Substitutions in a nanobody against a MerR family regulator

The target is a MerR family DNA-binding transcriptional regulator from the FCB group.

Target sequence: MPEFKINRVYYSISEVSKLTGVEPYVLRYWETEFEQLKPSKNKAGNRIYTNRDIKIIMMIKRLLRDEGYTIEGAKKVLRNYNPDEDPTDITIEDGKVKLSKISDPELRQDLIEIKKILELILSKL

Starting nanobody, numbered sequentially along the chain: DVQLVESGGGSVQAGGSLRLSCAASGRTSSLKMMAWFRQAPGKEREFVVAIFLSNGFTSYADSVKGRFTISVDNAKDTVYLQMNSLKPEDTAVYYCAALTSVYSEGLDMDYWGLGTQVTVSS

In silico complex, binder last:
């Protein structure tokens, strides 16, 4: 399957909503809860999102939808998440964000699970 | 489970006001968000406004911003929609909706009310 890398520098909230499947009113709410999600604003006051912001949005979506975290649990995970160190690439396929893999998928999944376990252990201290 | 019951619908002339209520009952402590949607005849159901119960954050559709105000009672199980400066295009069945989570795609809500009719005549 061909992969299409995101080659835009900035995205509007409407574009991010289409790409991620997250409704704009949810994205605005997440901004109030997750300090790591702080999109810049242009001179007209409209939110502009970067690829870094999209990685954060996709991580929040995964934690809440796929992994069943509470808001507080997701906040704790995000405190230790650095999207710049995340090996996952973001690609666009059929107008939606897709995560693409550069490394061994099984190894990558194992590392994610190990990180998750370590973060849970730390939250109990 | 949660049940949502809307009330306060009716007929009004353009420029008028109406106040809708949505009472939630049952396991309401699980709710994270309450919202209003509306559906005009022959159209898709569309977002009107949401309120997130943890911090009171609200977000409005552009078409109603400045005219509609959502609020919630202290027990966070009844939401109100104050609709001012009503226009004929606001004519629709208004639905209360709720989520036990803090994300949404389209119309994928955990609970829906049966709706209340709002009719705005010119």
């Amino acid at each position: 399957m061909p992969e299409f890398k995101i080659n835009r520098v900035y995205y509007s909230i409407s574009e991010v909503s289409k790409l991620t499947g997250v409704e704009p009113y949810v994205l605005r709410y997440w901004e109030t809860e997750f300090e790591q999600l702080k999109p810049s604003k242009n001179k007209a006051g409209n939110r502009i999102y970067t690829n870094r912001d999209i990685k954060i949005i996709m991580m929040i979506k995964r934690l809440l939808r796929d992994e069943g975290y509470t808001i507080e649990g997701a906040k704790k995970v995000l405190r230790n998440y650095n999207p710049d160190e995340d090996p996952t690439d973001i690609t666009i396929e059929d107008g939606k964000v897709k995560l693409s893999k550069i490394s061994d998928p099984e190894l990558r999944q194992d590392l994610i699970e190990i990180k998750k376990i370590l973060e849970l252990i730390l939250s109990k201290l | 489970d949660v049940q949502l019951v809307e009330s306060g619908g009716g007929s009004v002339q353009a420029g008028g006001s109406l106040r809708l209520s949505c009472a939630a009952s049952g396991r309401t402590s699980s709710l994270k968000m309450m919202a209003w949607f509306r559906q005009a005849p022959g159209k898709e159901r569309e977002f009107v406004v949401a309120i997130f119960l943890s911090n009171g954050f609200t977000s409005y559709a552009d078409s109603v911003k400045g005219r509609f105000t959502i609020s919630v009672d202290n027990a966070k199980d009844t939401v109100y929609l104050q609709m001012n400066s009503l226009k004929p295009e606001d004519t629709a069945v208004y639905y209360c909706a709720a989520l036990t989570s803090v994300y949404s795609e389209g119309l994928d809500m955990d609970y829906w009310g049966l709706g209340t009719q709002v009719t705005v005549s010119s």

All structures and effects on binding described here are computed predictions, not measurements.

Scoring Ser54Leu + Ser104Ala + Met109Tyr suggests better predicted binding than the starting nanobody. In CDR3, Ala104 keeps serine's backbone hydrogen bond with target Glu23 and rests against target Tyr25 instead of hydrogen bonding to it. Tyr109 now bonds to Tyr25, which methionine only grazed. In CDR2, Leu54 gives up a hydrogen bond to target Tyr29. A better fit around Tyr25 may explain the gain, though no substitution is tested alone. All three enter the working design.

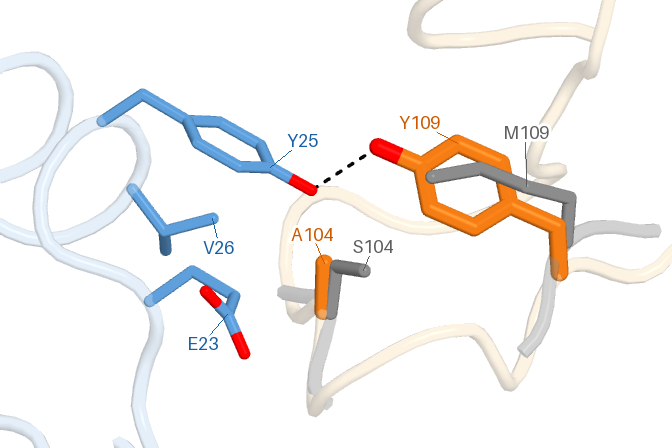
Ser104Ala + Met109Tyr beside target Glu23, Tyr25 and Val26, with old side chains gray, new ones orange and target residues blue. Only one of the repeated predictions is pictured each time, with dashes for its possible hydrogen bonds; the text counts only contacts that most of the models share.

For Asn55Asp + Tyr109Leu, the computed change in binding is a large decrease. Binder Asn55 had hydrogen bonded to target Thr32 and Glu33, and the variant has no reliable placement. Aspartate may be repelled by Glu33, and leucine cannot supply the side-chain hydrogen bond to target Tyr25. Neither is kept.

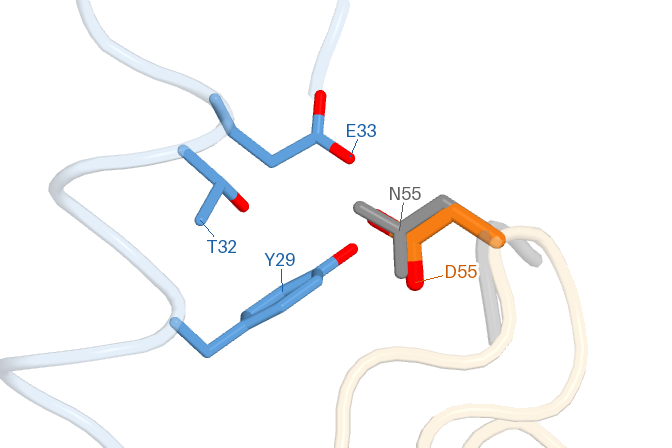
Asn55Asp overlaid on the earlier pose, near target Tyr29, Thr32 and Glu33.

Predicted affinity for the Tyr103Arg variant goes down sharply. This CDR3 tyrosine lies against target Val22, Trp30, Lys61 and Arg65, whereas with arginine no dependable pose emerges. Bringing a positive charge toward Lys61 and Arg65 is a plausible cause. Tyrosine stays.

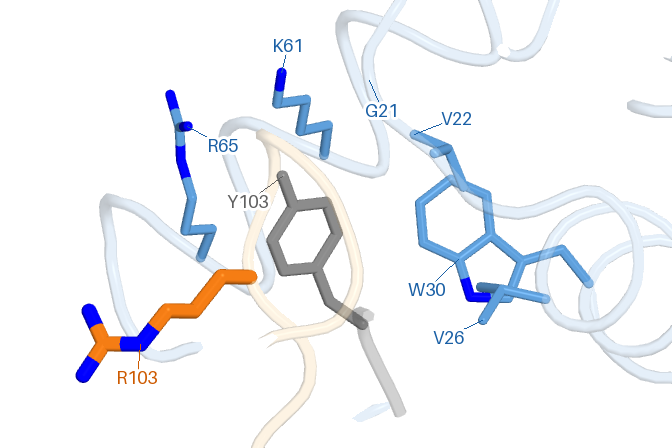
Tyr103Arg overlaid on the earlier pose, among target Val22, Trp30, Lys61 and Arg65.

Ser59Thr + Tyr103Phe pushes predicted binding far downward. In CDR2, Thr59 touches target Tyr25 and hydrogen bonds to target Arg28 just as serine did, and binder Phe103 keeps the tyrosine's neighbours. The contacts do not explain the loss, and the pair is dropped.

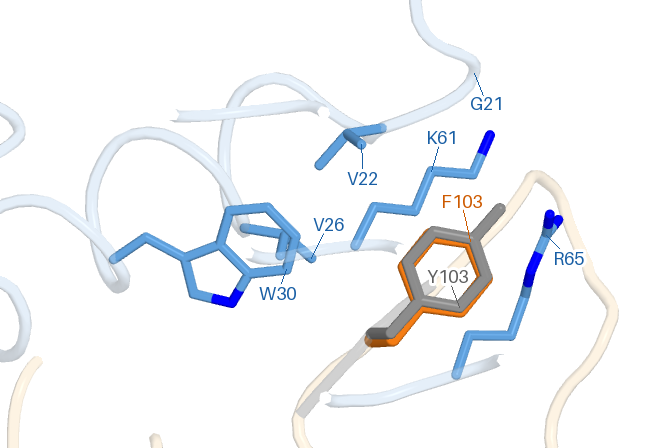
Tyr103Phe among target Val22, Trp30, Lys61 and Arg65.

The Ala104Met variant is predicted to perform far worse than the working design. Methionine touches target Glu23 and Tyr25, but the backbone hydrogen bond with Glu23 disappears. The longer side chain probably holds the two backbones apart, and a new salt bridge from binder Glu105 to target Lys61 does not make up for it. Alanine stays.

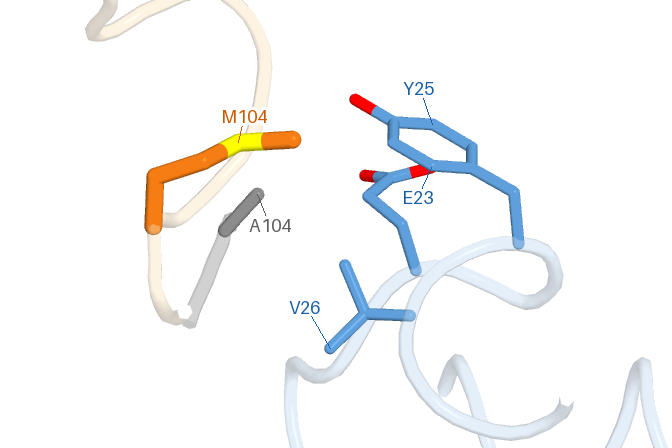
Ala104Met beside target Glu23, Tyr25 and Val26.

When you put Phe57Gln + Glu105His + Gly106Asn into the binder, predicted affinity falls steeply. In the working design, Phe57 of CDR2 covers target Arg28, Tyr29 and Thr32. In CDR3, Glu105 forms a salt bridge with target Lys96, and the Gly106 backbone bonds to target Glu23. The variant cannot be placed with confidence and is discarded. Losing the ring or glycine's flexibility could matter, but the effects cannot be separated.

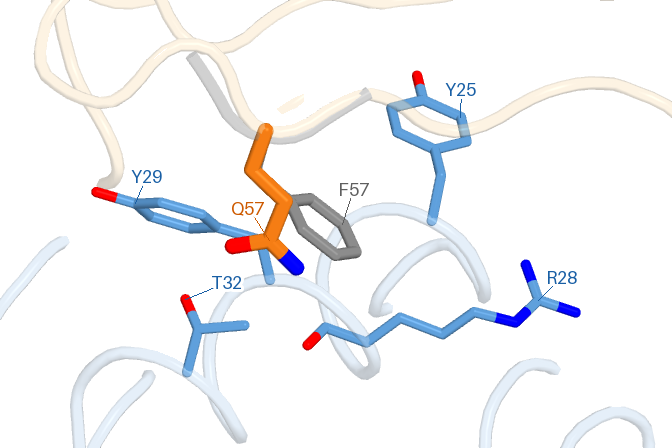
Phe57Gln overlaid on the earlier pose, near target Arg28, Tyr29 and Thr32.

Scoring Glu105Tyr suggests better binding in the model. Glutamate touched target Gly21 and paired with target Lys96. Tyrosine gives up that salt bridge and lies along target Gly21, Val22 and Glu23, while binder Tyr103 gains a hydrogen bond to the Gly21 backbone. This target loop seems to reward a broad ring more than a charge pair, which is often worth little when exposed to water. Tyr105 joins the working design.

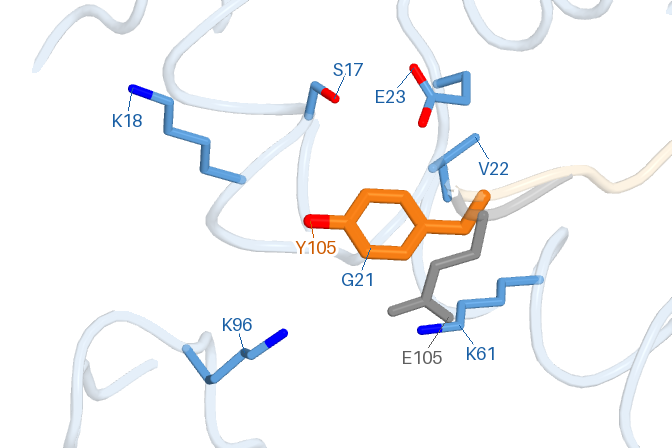
Glu105Tyr with target Gly21, Val22, Glu23, Lys61 and Lys96.

The computed effect of Tyr103Leu is a large decrease in binding. No trustworthy pose replaces the one in which tyrosine bonded to target Gly21 and nestled among Val22, Trp30, Lys61 and Arg65. Being hydrophobic is apparently not enough here, and leucine's shape may fit poorly. It is not kept.

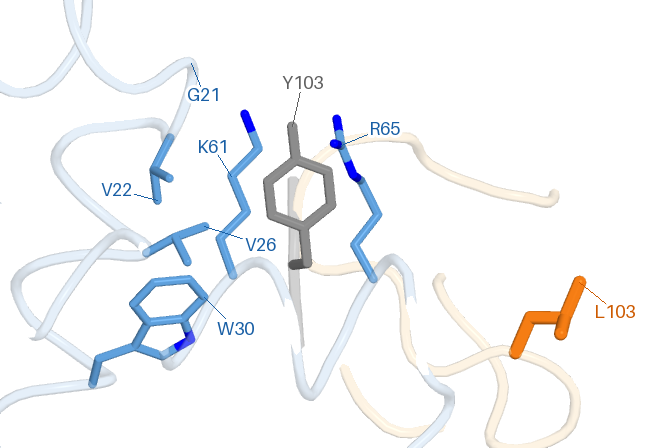
Tyr103Leu overlaid on the earlier pose, among target Gly21, Val22, Trp30, Lys61 and Arg65.

Predicted affinity for Tyr103Arg, now made alongside binder Tyr105, goes down by a wide margin. The complex is again too uncertain to read, consistent with arginine being unwelcome near target Lys61 and Arg65. The working design is unchanged.

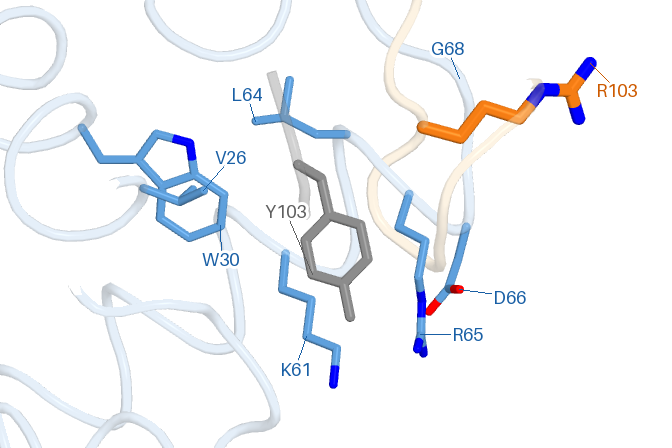
Tyr103Arg overlaid on the earlier pose, near target Trp30, Lys61, Leu64 and Arg65.

Leu99Asn + Ser101Val pushes modelled binding upward. Neither CDR3 position had a steady target contact; Asn99 still has none, and Val101 only brushes target Leu64. Elsewhere, binder Leu54 now meets target Ile71 and binder Tyr103 settles against target Gly21, while binder Met33 eases away from target Tyr25. The benefit may be indirect, through the shape of CDR3, and cannot be assigned to either substitution. Both are carried forward.

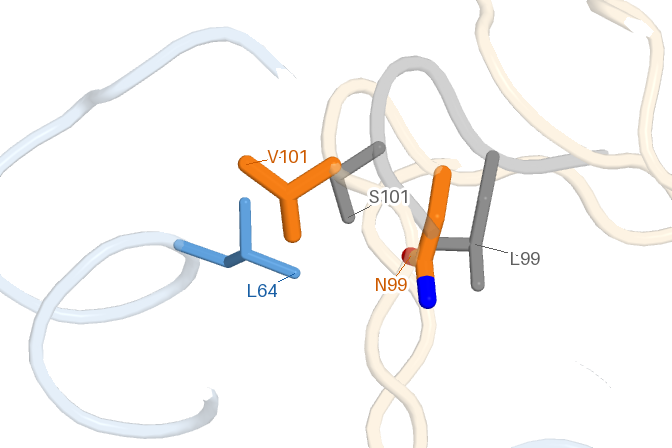
Leu99Asn + Ser101Val with target Leu64.

The Met33Pro + Tyr103Phe variant is expected to perform worse than the working design. In CDR1, proline loses methionine's faint contact with target Tyr25. Binder Phe103 preserves the ring's packing but has no hydroxyl to bond with target Gly21. Either that loss or proline's constraint on the backbone could contribute, and neither substitution is retained.

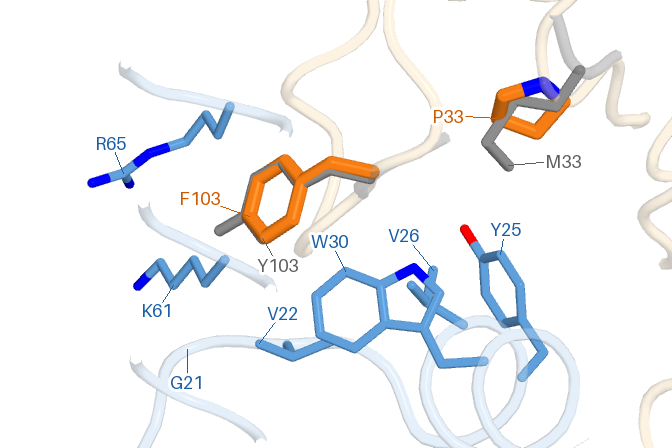
Met33Pro + Tyr103Phe with target Gly21, Tyr25, Trp30, Lys61 and Arg65.

When you introduce Phe57Met + Val102Asp + Ala104Leu, computed affinity falls a long way. Val102 in CDR3 had sat against target Tyr29 and Ile71, with a backbone hydrogen bond to target Trp30, and the variant finds no convincing pose. Aspartate would put a charge in that nonpolar patch, leucine may crowd binder position 104, and methionine removes the ring at binder position 57. Any of these could be responsible, and all are dropped.

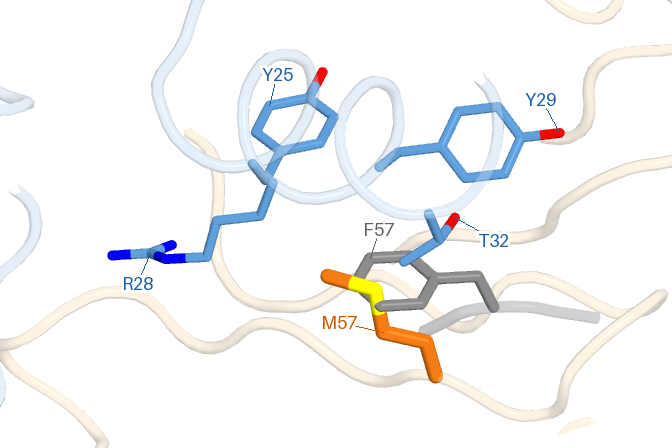
Phe57Met with target Tyr25, Arg28, Tyr29 and Thr32.

Scoring Phe57Tyr suggests roughly unchanged predicted binding. Either ring covers target Arg28, Tyr29 and Thr32, although binder Leu54 loses touch with target Ile71 in the variant. The added hydroxyl appears tolerated without offering anything, so phenylalanine stays.

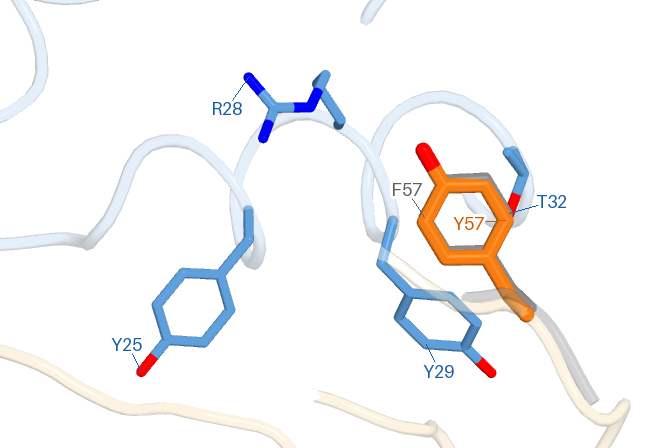
Phe57Tyr with target Tyr25, Arg28, Tyr29 and Thr32.

For Tyr103Val, the computed change in binding is close to none. Valine gives up the hydrogen bond to target Gly21 and the ring's broad packing, and leans on target Leu64 instead. The contacts do not readily explain why this costs so little when leucine fared so badly. Valine's compact shape may offer another way to fit, or binder Asn99 and Val101 may have made the loop more forgiving. Tyrosine is retained, but it is evidently not indispensable in this design.

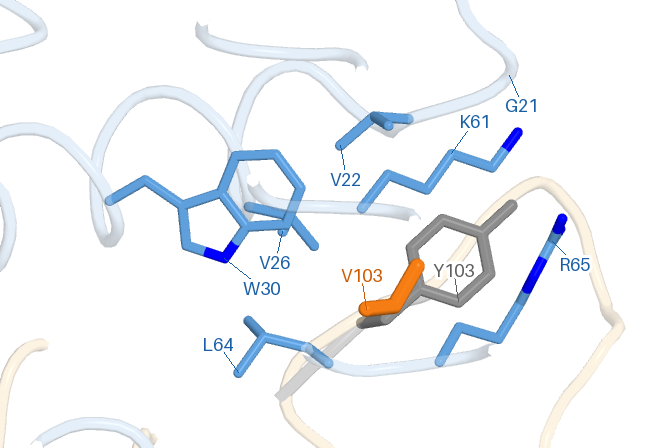
Tyr103Val among target Gly21, Val22, Trp30, Lys61, Leu64 and Arg65.

Predicted affinity for the Phe52Tyr + Asn55Asp + Tyr109Leu variant goes down. Phe52 in CDR2 had rested on target Tyr25, Val26 and Tyr29, while binder Asn55 and Tyr109 bonded to target Glu33 and Tyr25, respectively. The nanobody now takes a different pose, with Tyr52 against target Val77 and Asn80, Asp55 bonded to that same Asn80, and Leu109 grazing target Lys101. Losing the original hydrogen bonds may help dislodge it. The variant is set aside.

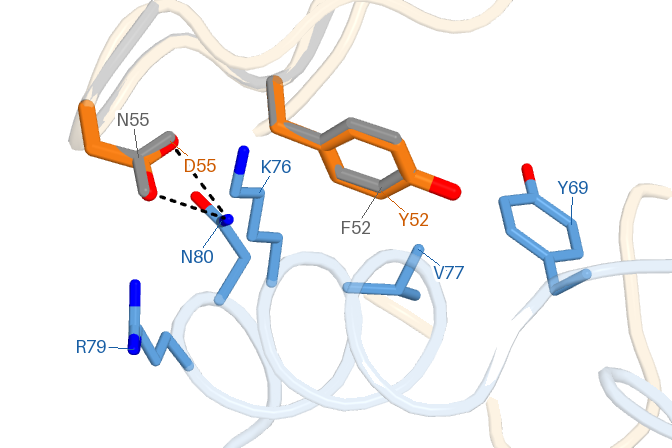
Phe52Tyr + Asn55Asp near target Val77, Arg79 and Asn80, with the old binder overlaid on the new pose.

Met33Ile + Ala104Lys pushes expected binding strongly downward. Ile33 makes no lasting target contact. Lys104 loses both the backbone bond with target Glu23 and the packing against target Tyr25, and only skims target Val26. Binder Tyr103 also lets go of target Gly21. As with methionine, a long side chain at position 104 seems to unseat CDR3, though Ile33 may share the blame. Neither is kept.

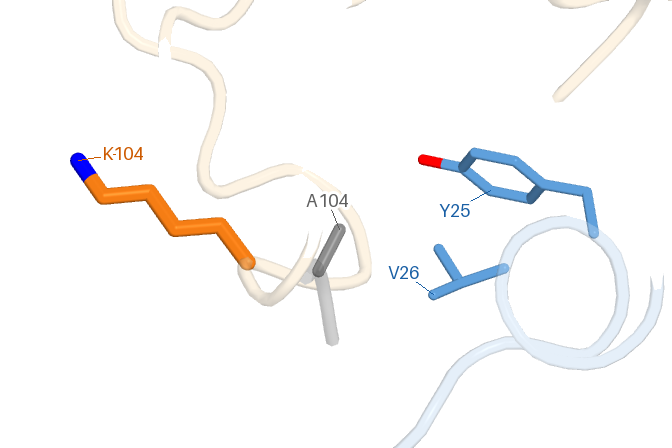
Ala104Lys beside target Tyr25 and Val26.

The Ser59Ala variant is modelled as on par with the working design. Alanine touches target Tyr25 as serine does, while the contact between binder Leu54 and target Ile71 lapses. The serine hydroxyl seems to matter little, but with no gain the substitution is not adopted.

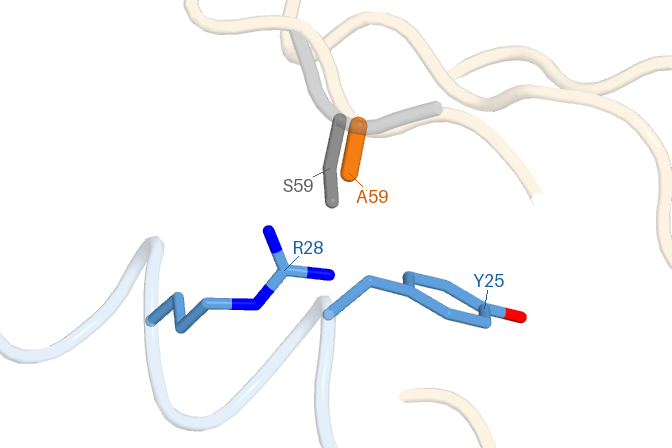
Ser59Ala beside target Tyr25 and Arg28.

When you put Ser59Ala + Gly106Ser into the binder, predicted affinity holds about steady. Ala59 still meets target Tyr25, and Ser106 keeps the hydrogen bond to target Glu23. That bond uses the binder's backbone, which probably explains why a small side chain can be added harmlessly. The working design stays as it is.

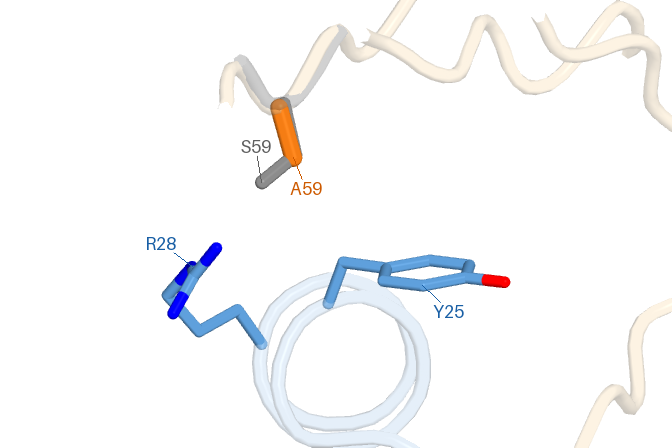
Ser59Ala, from the paired variant, beside target Tyr25 and Arg28.

The best design overall carries Ser54Leu + Leu99Asn + Ser101Val + Ser104Ala + Glu105Tyr + Met109Tyr. It is predicted to bind far better than the starting nanobody, and its interface is modelled with confidence.

Final sequence: DVQLVESGGGSVQAGGSLRLSCAASGRTSSLKMMAWFRQAPGKEREFVVAIFLLNGFTSYADSVKGRFTISVDNAKDTVYLQMNSLKPEDTAVYYCAANTVVYAYGLDYDYWGLGTQVTVSS

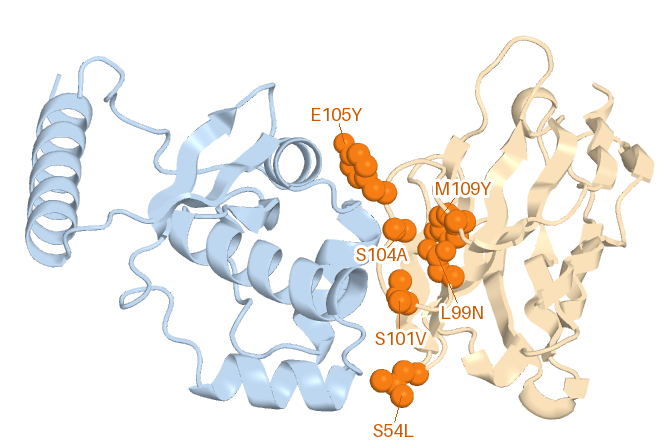
The whole final complex, with the target pale blue, the binder pale orange and side chains that differ from the start as orange spheres.

The predictions favor a binder that surrounds target Tyr25 and covers the neighbouring Tyr29. Framework Phe47 and binder Ala50, Phe52, Ser59 and Ala104 enclose Tyr25, and Tyr109 hydrogen bonds to it. Binder position 57 suits an aromatic ring, either phenylalanine or tyrosine, and position 59 accepts serine or alanine. Nonpolar Val102 meets target Tyr29 and Ile71, while neutral, polar Asn55 partners target Glu33.

Along the target loop from Gly21 to Glu23, they favor a close approach by CDR3: a small residue such as alanine at 104, tyrosine over glutamate at 105, and glycine or serine at 106. Tyrosine at binder position 103 links that loop to target Trp30, Lys61 and Arg65, although valine does about as well in the best design. Asn99 and Val101 are favored as a pair despite making little contact.

The predictions argue against long side chains at binder position 104 and against arginine or leucine at 103. Phenylalanine at 103, aspartate at 55 or 102, and leucine at 109 also deserve caution, though each appears only in combination with other substitutions.